User: The target is Stage 0 sporulation protein A homolog: MARIMVAEDEKQMQDIIVEYMRRGGHSCVTAEDGIEALALLKEDCADLLILDVMMPHLDGFTVCRLVRERSGIPIILLTARAAEEDKLKGYEFGADDYMTKPFSPRVLLAKVNALLRRTSARELEAEALSAGKITLMPSARKVYVDGQEAALTHMEYELLFFFLSHPGMVFTREQLLDRIWGYDFAGNSRTVDTHVKTLRQKLGSEGQWIVTLIRSGYKFEVRL
The starting nanobody, numbered sequentially along its chain, is: QVQLQESGGGLVQPGGSLRLSCAASGRTLDKYIVSWFRQAPGKEREFVATAIFRYDLTFYADSVQGRFTVSRDNAKNTVYLQMNSLKPEDTAVYYCAIEPLGSPYGEDTYWGQGTQVTVSS

The predicted pose of the binder on its target:
């Protein structure tokens, strides 16, 4: 059971999403525009955000970016028939996943549950991981680079955790997509590239240990 | 073009206060998201605060929550960052930045040149 914020300005759509989240055993907090969503999120009222891109006053991309300045909770964007450029833009602003309208509420619930399962299960069971100047503390859900906390999105955290758990191993973009986003993820392998890019930037000089292998994929390897 | 001028930095003892100013020429603050960032030597630039004055919303980094306050003077088109209970870890160059509110492609973030704040025992 988790607390799901649904930020959607169309009431019928919001009610449908809320109904399905409640059927899935979750409680809901609703917001009708981006300003209301931001105001509510100041109080740490949600474990996951379902966020419509097209809202009055403040669009969902801007809401996503501002939330990410303070929070790593999972964010799923709802977008109408958006071009690939719009989807990649959402990931650059810190979204973890997306759903294209019109969408299946059952599929949306499945995405919600998948994101929530990964976070909870792994944090309870994993010990601290270190490599180079990077320290990942699963129990605190915190990452430090050279002693300073790095603010990662949910998917950036999961990607780093995976790399730190498999040092020196090569993974294709398809393997990373399947292992981290799941077999039923509707996006493409460019999703992986976008998250590697933003993760490298947040790791600073330590981002160099995420090595791109032309035609093969990625590996994590510290070379001192 | 929009120009941002930060001022008010300086040297202060731990526990002291400073007020930073960011004067924006040629633009009304109600049409922008206004942010403060800081960067200590050898560290990544980090978020300090954001204000959306049109909607009376402000957000602060956890490290400054309760100690720093963003405000404005509409007549002077100026944003302020009031910094109280300063600590040595607050030592950094502080930048103000603005970006258009409601721009679907938010391409232009305008940055100030920065003002040095040093908190030294």
């Amino acid at each position: 059971m988790a607390r799901i914020m649904v930020a959607e300005d169309e009431k019928q759509m919001q009610d449908i999403i809320v109904e399905y989240m409640r059927r899935g055993g979750h409680s809901c907090v609703t917001a009708e525009d981006g300003i209301e969503a931001l105001a509510l999120l100041k109080e740490d009222c949600a474990d996951l955000l379902i966020l419509d891109v097209m809202m009055p006053h403040l669009d969902g991309f801007t809401v996503c970016r501002l939330v990410r300045e303070r929070s790593g909770i999972p964010i799923i964007l709802l977008t109408a028939r958006a071009a690939e450029e719009d989807k990649l833009k959402g990931y650059e602003f810190g979204a973890d996943d997306y759903m294209t309208k019109p969408f299946s509420p059952r599929v949306l619930l499945a995405k919600v549950n998948a994101l929530l399962r990964r976070t909870s299960a792994r944090e309870l069971e994993a010990e601290a991981l270190s490599a180079g100047k990077i320290t990942l503390m699963p129990s605190a859900r915190k990452v430090y680079v050279d002693g300073q906390e790095a603010a990662l999105t949910h998917m950036e955290y999961e990607l780093l955790f995976f790399f730190l758990s498999h040092p020196g191993m090569v993974f294709t973009r398809e393997q990373l997509l399947d292992r981290i986003w799941g077999y039923d993820f509707a996006g493409n392998s460019r999703t992986v590239d976008t998250h590697v890019k933003t993760l490298r930037q947040k790791l600073g000089s330590e981002g160099q240990w995420i090595v791109t292998l032309i035609r093969s994929g990625y590996k994590f390897e510290v070379r001192l | 073009q929009v120009q941002l001028q930060e001022s008010g930095g300086g040297l202060v003892q731990p526990g002291g206060s400073l007020r930073l100013s960011c004067a924006a020429s040629g633009r009304t603050l109600d049409k922008y998201i206004v942010s403060w960032f800081r960067q200590a030597p050898g560290k990544e630039r980090e978020f300090v605060a954001t204000a959306i004055f049109r909607y009376d919303l402000t957000f602060y980094a956890d490290s400054v929550q309760g100690r720093f306050t963003v405000s404005r003077d509409n007549a002077k088109n100026t944003v302020y960052l009031q910094m109280n209970s300063l600590k040595p870890e607050d030592t950094a160059v502080y930048y103000c930045a603005i970006e258009p509110l409601g721009s679907p492609y938010g391409e232009d973030t305008y940055w100030g040149q920065g003002t040095q704040v040093t908190v030294s025992s």

Model: All structures and binding outcomes here are computed, not measured.

User: Is predicted binding gained or reduced with Y105G+T109R in the binder?

Model: Gained. In CDR3, T109 has no stable contact, whereas R109 forms a salt bridge with target E69, despite lying near the target's positive R65. Y105G gives up packing against target K89, and the binder's K43 gains a hydrogen bond to the target's D146 backbone. The salt bridge plausibly helps, but neither substitution is isolated. This candidate becomes the parent sequence.

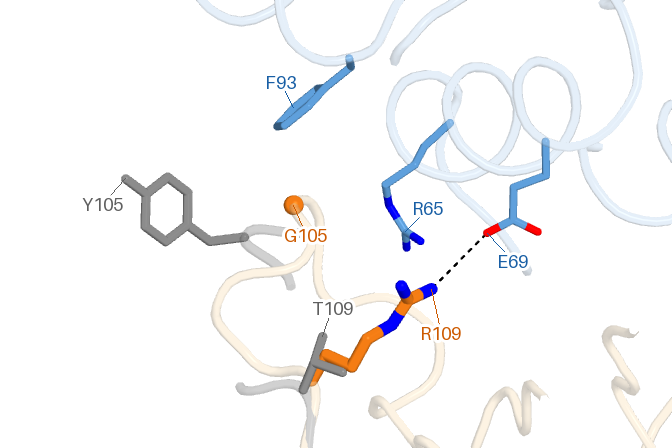
Y105G+T109R near target R65, E69 and F93, with old side chains gray, new ones orange and target residues blue. Only one of the repeated predictions is pictured each time, with dashes for its possible hydrogen bonds; the text follows the consensus of the predictions, so the two can differ.

User: Does G102N+G105Y sacrifice binding strength?

Model: No, predicted strength is preserved. In CDR3, N102 replaces glycine's faint contacts with hydrogen bonds to the target backbone at H57 and D59, while Y105 rests against target K89 and F93. These added contacts bring no clear benefit, and the parent sequence stays.

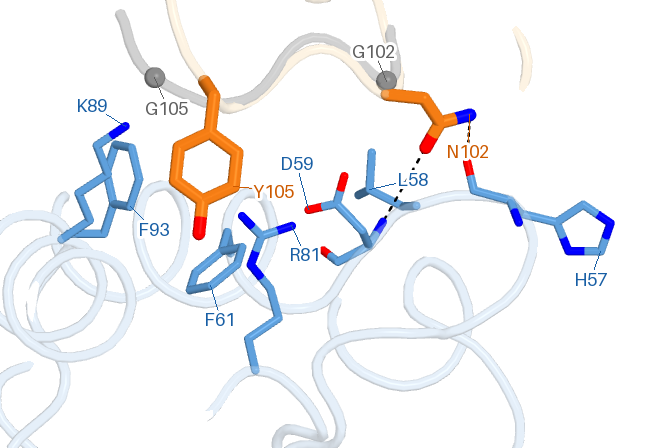
G102N+G105Y near target H57, D59, K89 and F93.

User: Will K31D+P104V let the binder engage the target more strongly?

Model: Yes, more strongly in the prediction. CDR1 position 31 has no lasting contact either way, and CDR3 V104 only grazes the target around D59, as proline does. Framework K43 gains a salt bridge with target D146. Altered charge or loop freedom may contribute, and both substitutions carry forward.

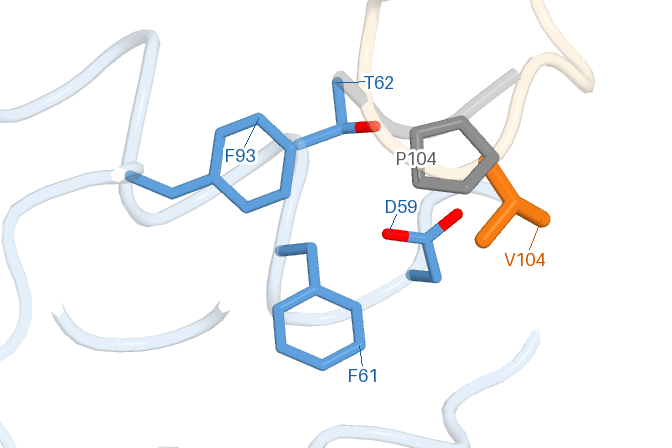
P104V near target D59, F61 and T62.

User: Quick question: does L101G make the binder bind the target better?

Model: No, it is predicted to bind worse. Either residue only brushes target L58. Elsewhere, binder G102 gains a backbone hydrogen bond, but the K43 salt bridge to target D146 and the T50 hydrogen bond to target E69 disappear. Glycine may loosen CDR3 and shift the binder, so L101 stays.

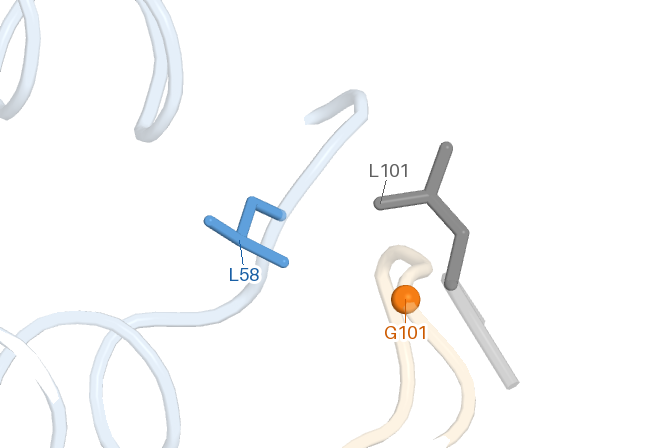
L101G beside target L58.

User: Is binding to the target enhanced by the E99D variant?

Model: Yes, predicted binding is enhanced. Both acids at this CDR3 position form a salt bridge with target R65, but aspartate is one carbon shorter and may draw the surfaces closer. Binder I33, F37 and Y55 gain packing against target L58, E69 and H57, respectively, although binder T50 loses its hydrogen bond. D99 joins the parent sequence.

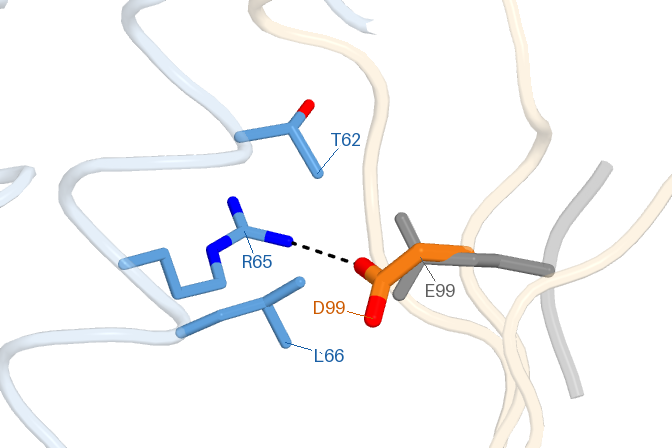
E99D near target T62, R65 and L66.

User: Is binding gained or reduced with Y55F?

Model: Reduced, by prediction. The CDR2 ring still lies against target I35 and H57, but removing its hydroxyl removes the hydrogen bond to that histidine. The bond therefore appears useful, and Y55 is retained.

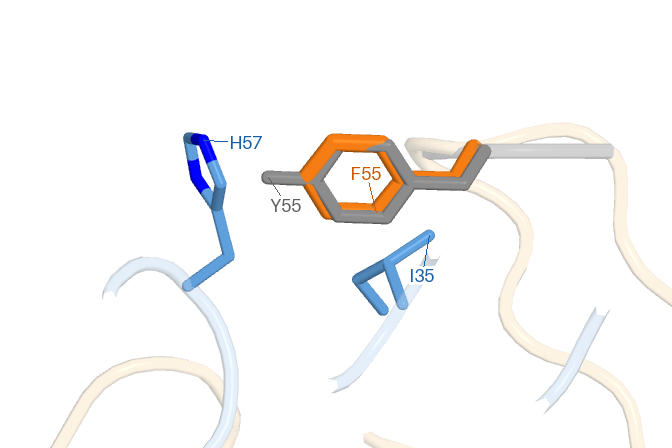
Y55F beside target I35 and H57.

User: Does S103N sacrifice binding strength?

Model: No, computed strength improves. Serine only skims the target, while the longer asparagine settles against target M54 and D59. The backbones of binder V104, G105 and E107 also gain hydrogen bonds to target D59, K89 and R65, respectively, suggesting that much of CDR3 seats better. N103 carries forward.

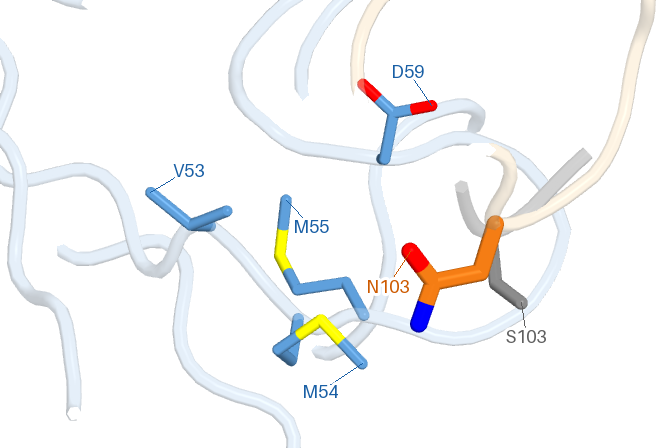
S103N near target M54, M55 and D59.

User: Will R109A let the binder engage the target more strongly?

Model: No, far less strongly in the model. Arginine pairs with target E69 and lies along target R65, and alanine reaches neither. Binder I33 and I52 also lose packing, and Y55 loses its hydrogen bond. R109 seems to anchor the wider interface despite the nearby like charge, and it stays.

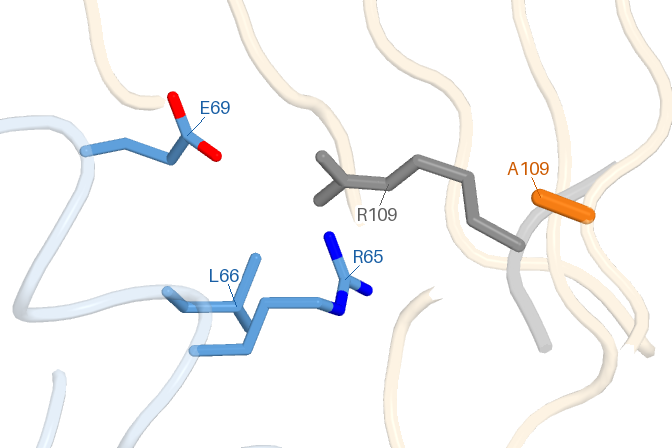
R109A near target R65, L66 and E69.

User: Does L101H+G106Y make the binder bind the target better?

Model: No, predicted binding is much worse. Light contacts give way to packing, H101 against target L58 and Y106 against target K89. However, binder G102 loses its backbone bond to target H57, and binder N103 loses its packing. The larger residues may displace CDR3, though their effects cannot be separated. Neither is kept.

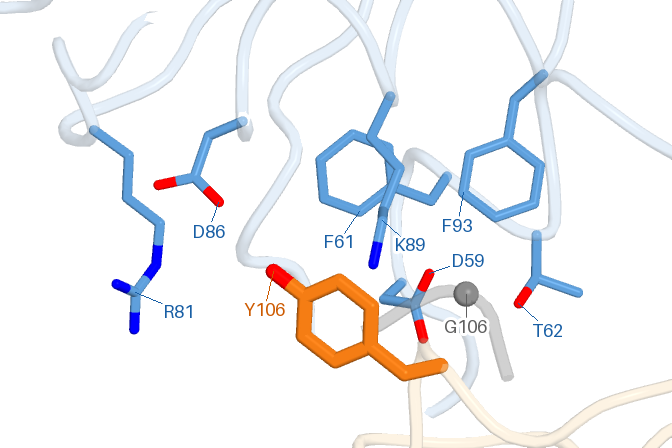
G106Y near target D59, F61, K89 and F93.

User: Is binding enhanced by the Y55V+G105F variant?

Model: No, it is predicted to be greatly diminished. V55 still meets target I35 but cannot hydrogen-bond to target H57. F105 gains packing against target V53, M54 and F61 while losing glycine's backbone bond to target K89, and binder N103 trades one contact for another. The lost hydroxyl probably hurts, as in Y55F, leaving the share of G105F uncertain. The parent sequence stands.

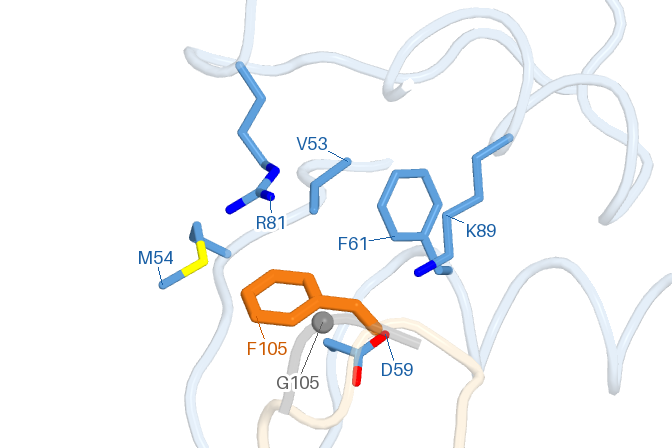
G105F near target V53, M54, F61 and K89.

User: Is binding gained or reduced with Y55L+R109Q?

Model: Sharply reduced in the prediction. The candidate has no reliable placement, so its contacts are unknown. Leucine lacks the hydroxyl that bonds to target H57, and glutamine lacks the charge that pairs with target E69, so either could contribute. Both are dropped.

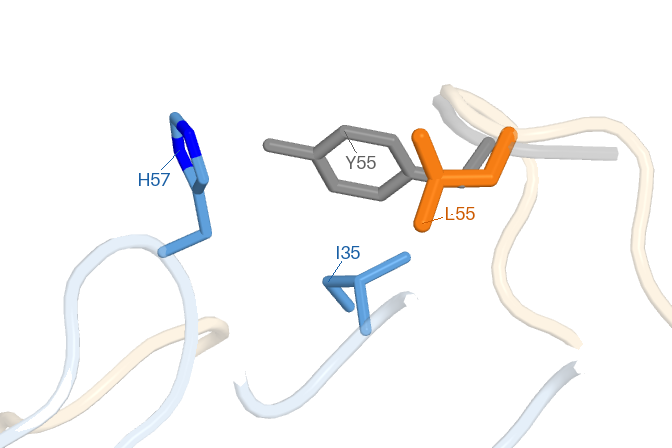
Y55L overlaid on the parent sequence's pose, beside target I35 and H57.

User: Does I52V sacrifice binding strength?

Model: Yes, a great deal of predicted strength is sacrificed. In CDR2, isoleucine reaches target I35, while valine, one carbon smaller, makes no lasting contact. Binder E44 and L101 gain packing, but I33 leaves target L58 and binder G102 loses both backbone bonds. This small hydrophobic contact may position the neighboring loops, and I52 stays.

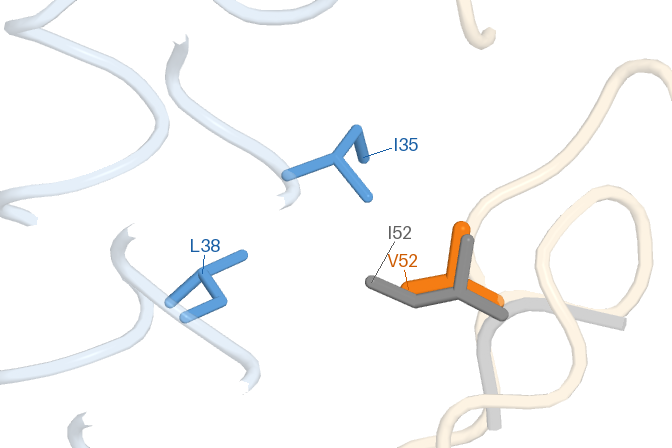
I52V near target I35 and L38.

User: Will G102V let the binder engage the target more strongly?

Model: No, it is expected to engage far less strongly. G102 bonds backbone to backbone with target H57 and D59, and the valine candidate cannot be placed with confidence. A branched side chain may obstruct that close approach or disfavor the loop's shape. Glycine remains.

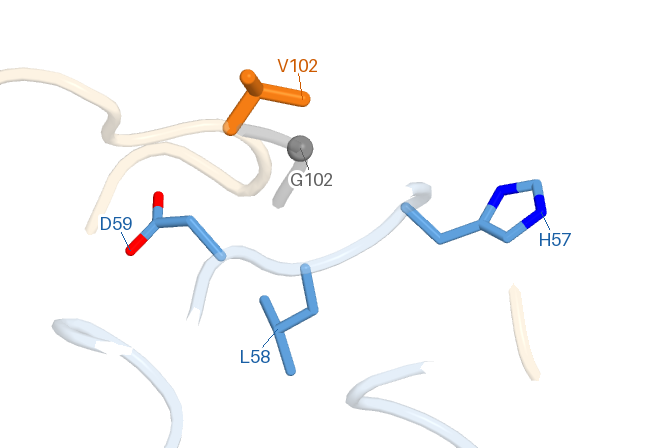
G102V near target H57, L58 and D59.

User: Does I33F+L101V make the binder bind better?

Model: No, modelled binding is far worse. In the parent sequence, CDR1 I33 nestles against target L58 and L66, while binder L101 makes only glancing contacts. A phenyl ring may crowd that patch, but with two substitutions and no dependable pose, the cause is unresolved. Neither carries forward.

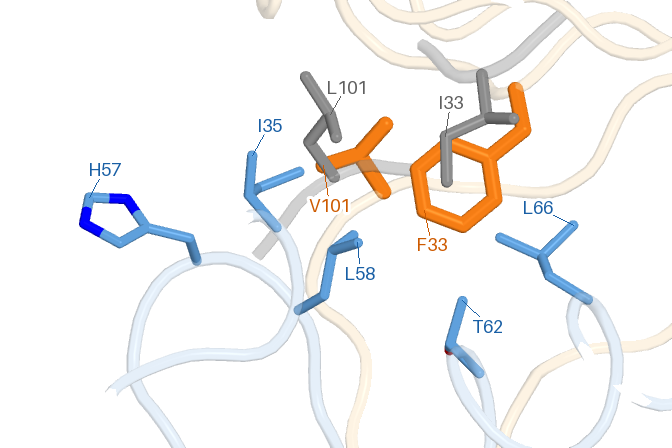
I33F+L101V near target I35, H57, L58 and L66.

User: Is binding enhanced by G102N alone?

Model: No, predicted binding is diminished. Both backbone bonds give way to a faint contact with target H57, and binder N103 loses its packing against target M54. The earlier candidate containing N102 also carries G105Y, and its parent sequence lacks those bonds, which may explain why it breaks even. G102 stays.

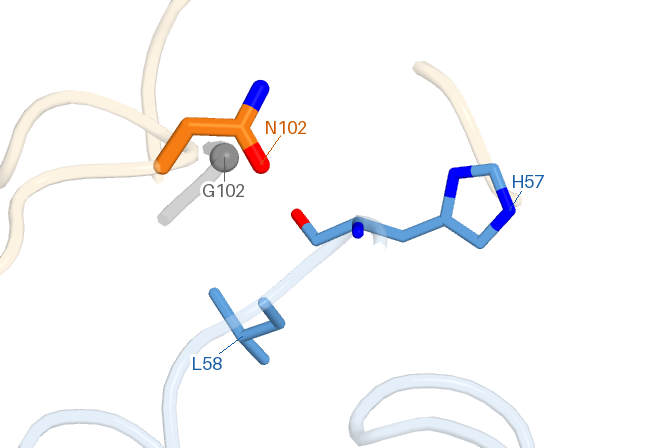
G102N beside target H57 and L58.

User: Is binding gained or reduced with F59L+R109K?

Model: Greatly reduced, as computed. CDR2 F59 spans target L38, K42 and R70, of which leucine keeps only K42. K109 remains near the target's positive R65 but loses the salt bridge to target E69, so charge alone seems insufficient. Binder Y60 gains a backbone bond, while binder I33, I52 and G102 lose contacts. Either substitution could be responsible, and neither is kept.

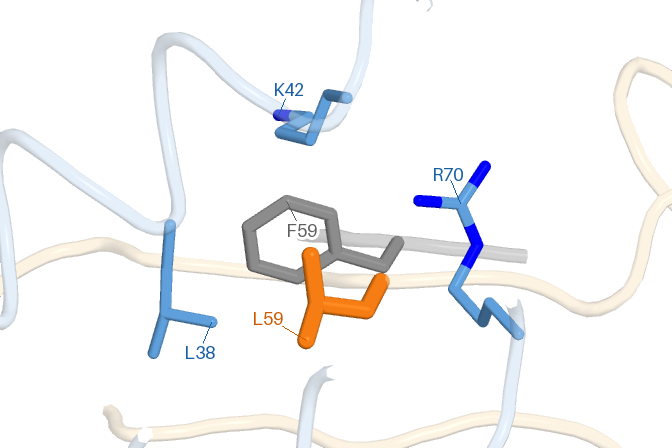
F59L near target L38, K42 and R70.

User: Which design is best overall, and what does this target want?

Model: The best carries K31D+E99D+S103N+P104V+Y105G+T109R. It is predicted to bind far better than the start, with moderate confidence in its interface.

Its sequence is: QVQLQESGGGLVQPGGSLRLSCAASGRTLDDYIVSWFRQAPGKEREFVATAIFRYDLTFYADSVQGRFTVSRDNAKNTVYLQMNSLKPEDTAVYYCAIDPLGNVGGEDRYWGQGTQVTVSS

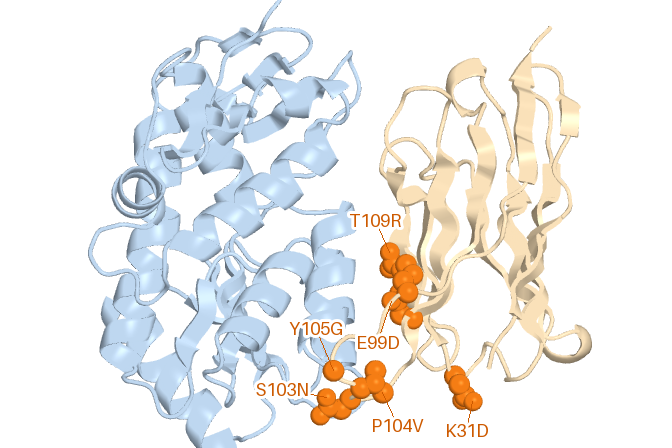
The final complex, with the target pale blue, the binder pale orange and side chains that differ from the start as orange spheres.

The predictions favor complementary charges against the target helix bearing R65 and E69: a short acid at binder position 99 and arginine at 109. They also favor closely fitted hydrophobic residues, with I52 against target I35, and a tyrosine at 55 whose hydroxyl reaches target H57. Binder I33 and F59 add packing, though both are varied only alongside other substitutions.

Along the target loop from M54 to D59, the favored CDR3 binds largely through its backbone, with glycine at 102, asparagine at 103 and, less certainly, glycines at 105 and 106.

The predictions argue against trimming binder I52, L101 or R109, removing the Y55 hydroxyl, or adding bulk to CDR3 at the expense of its backbone hydrogen bonds.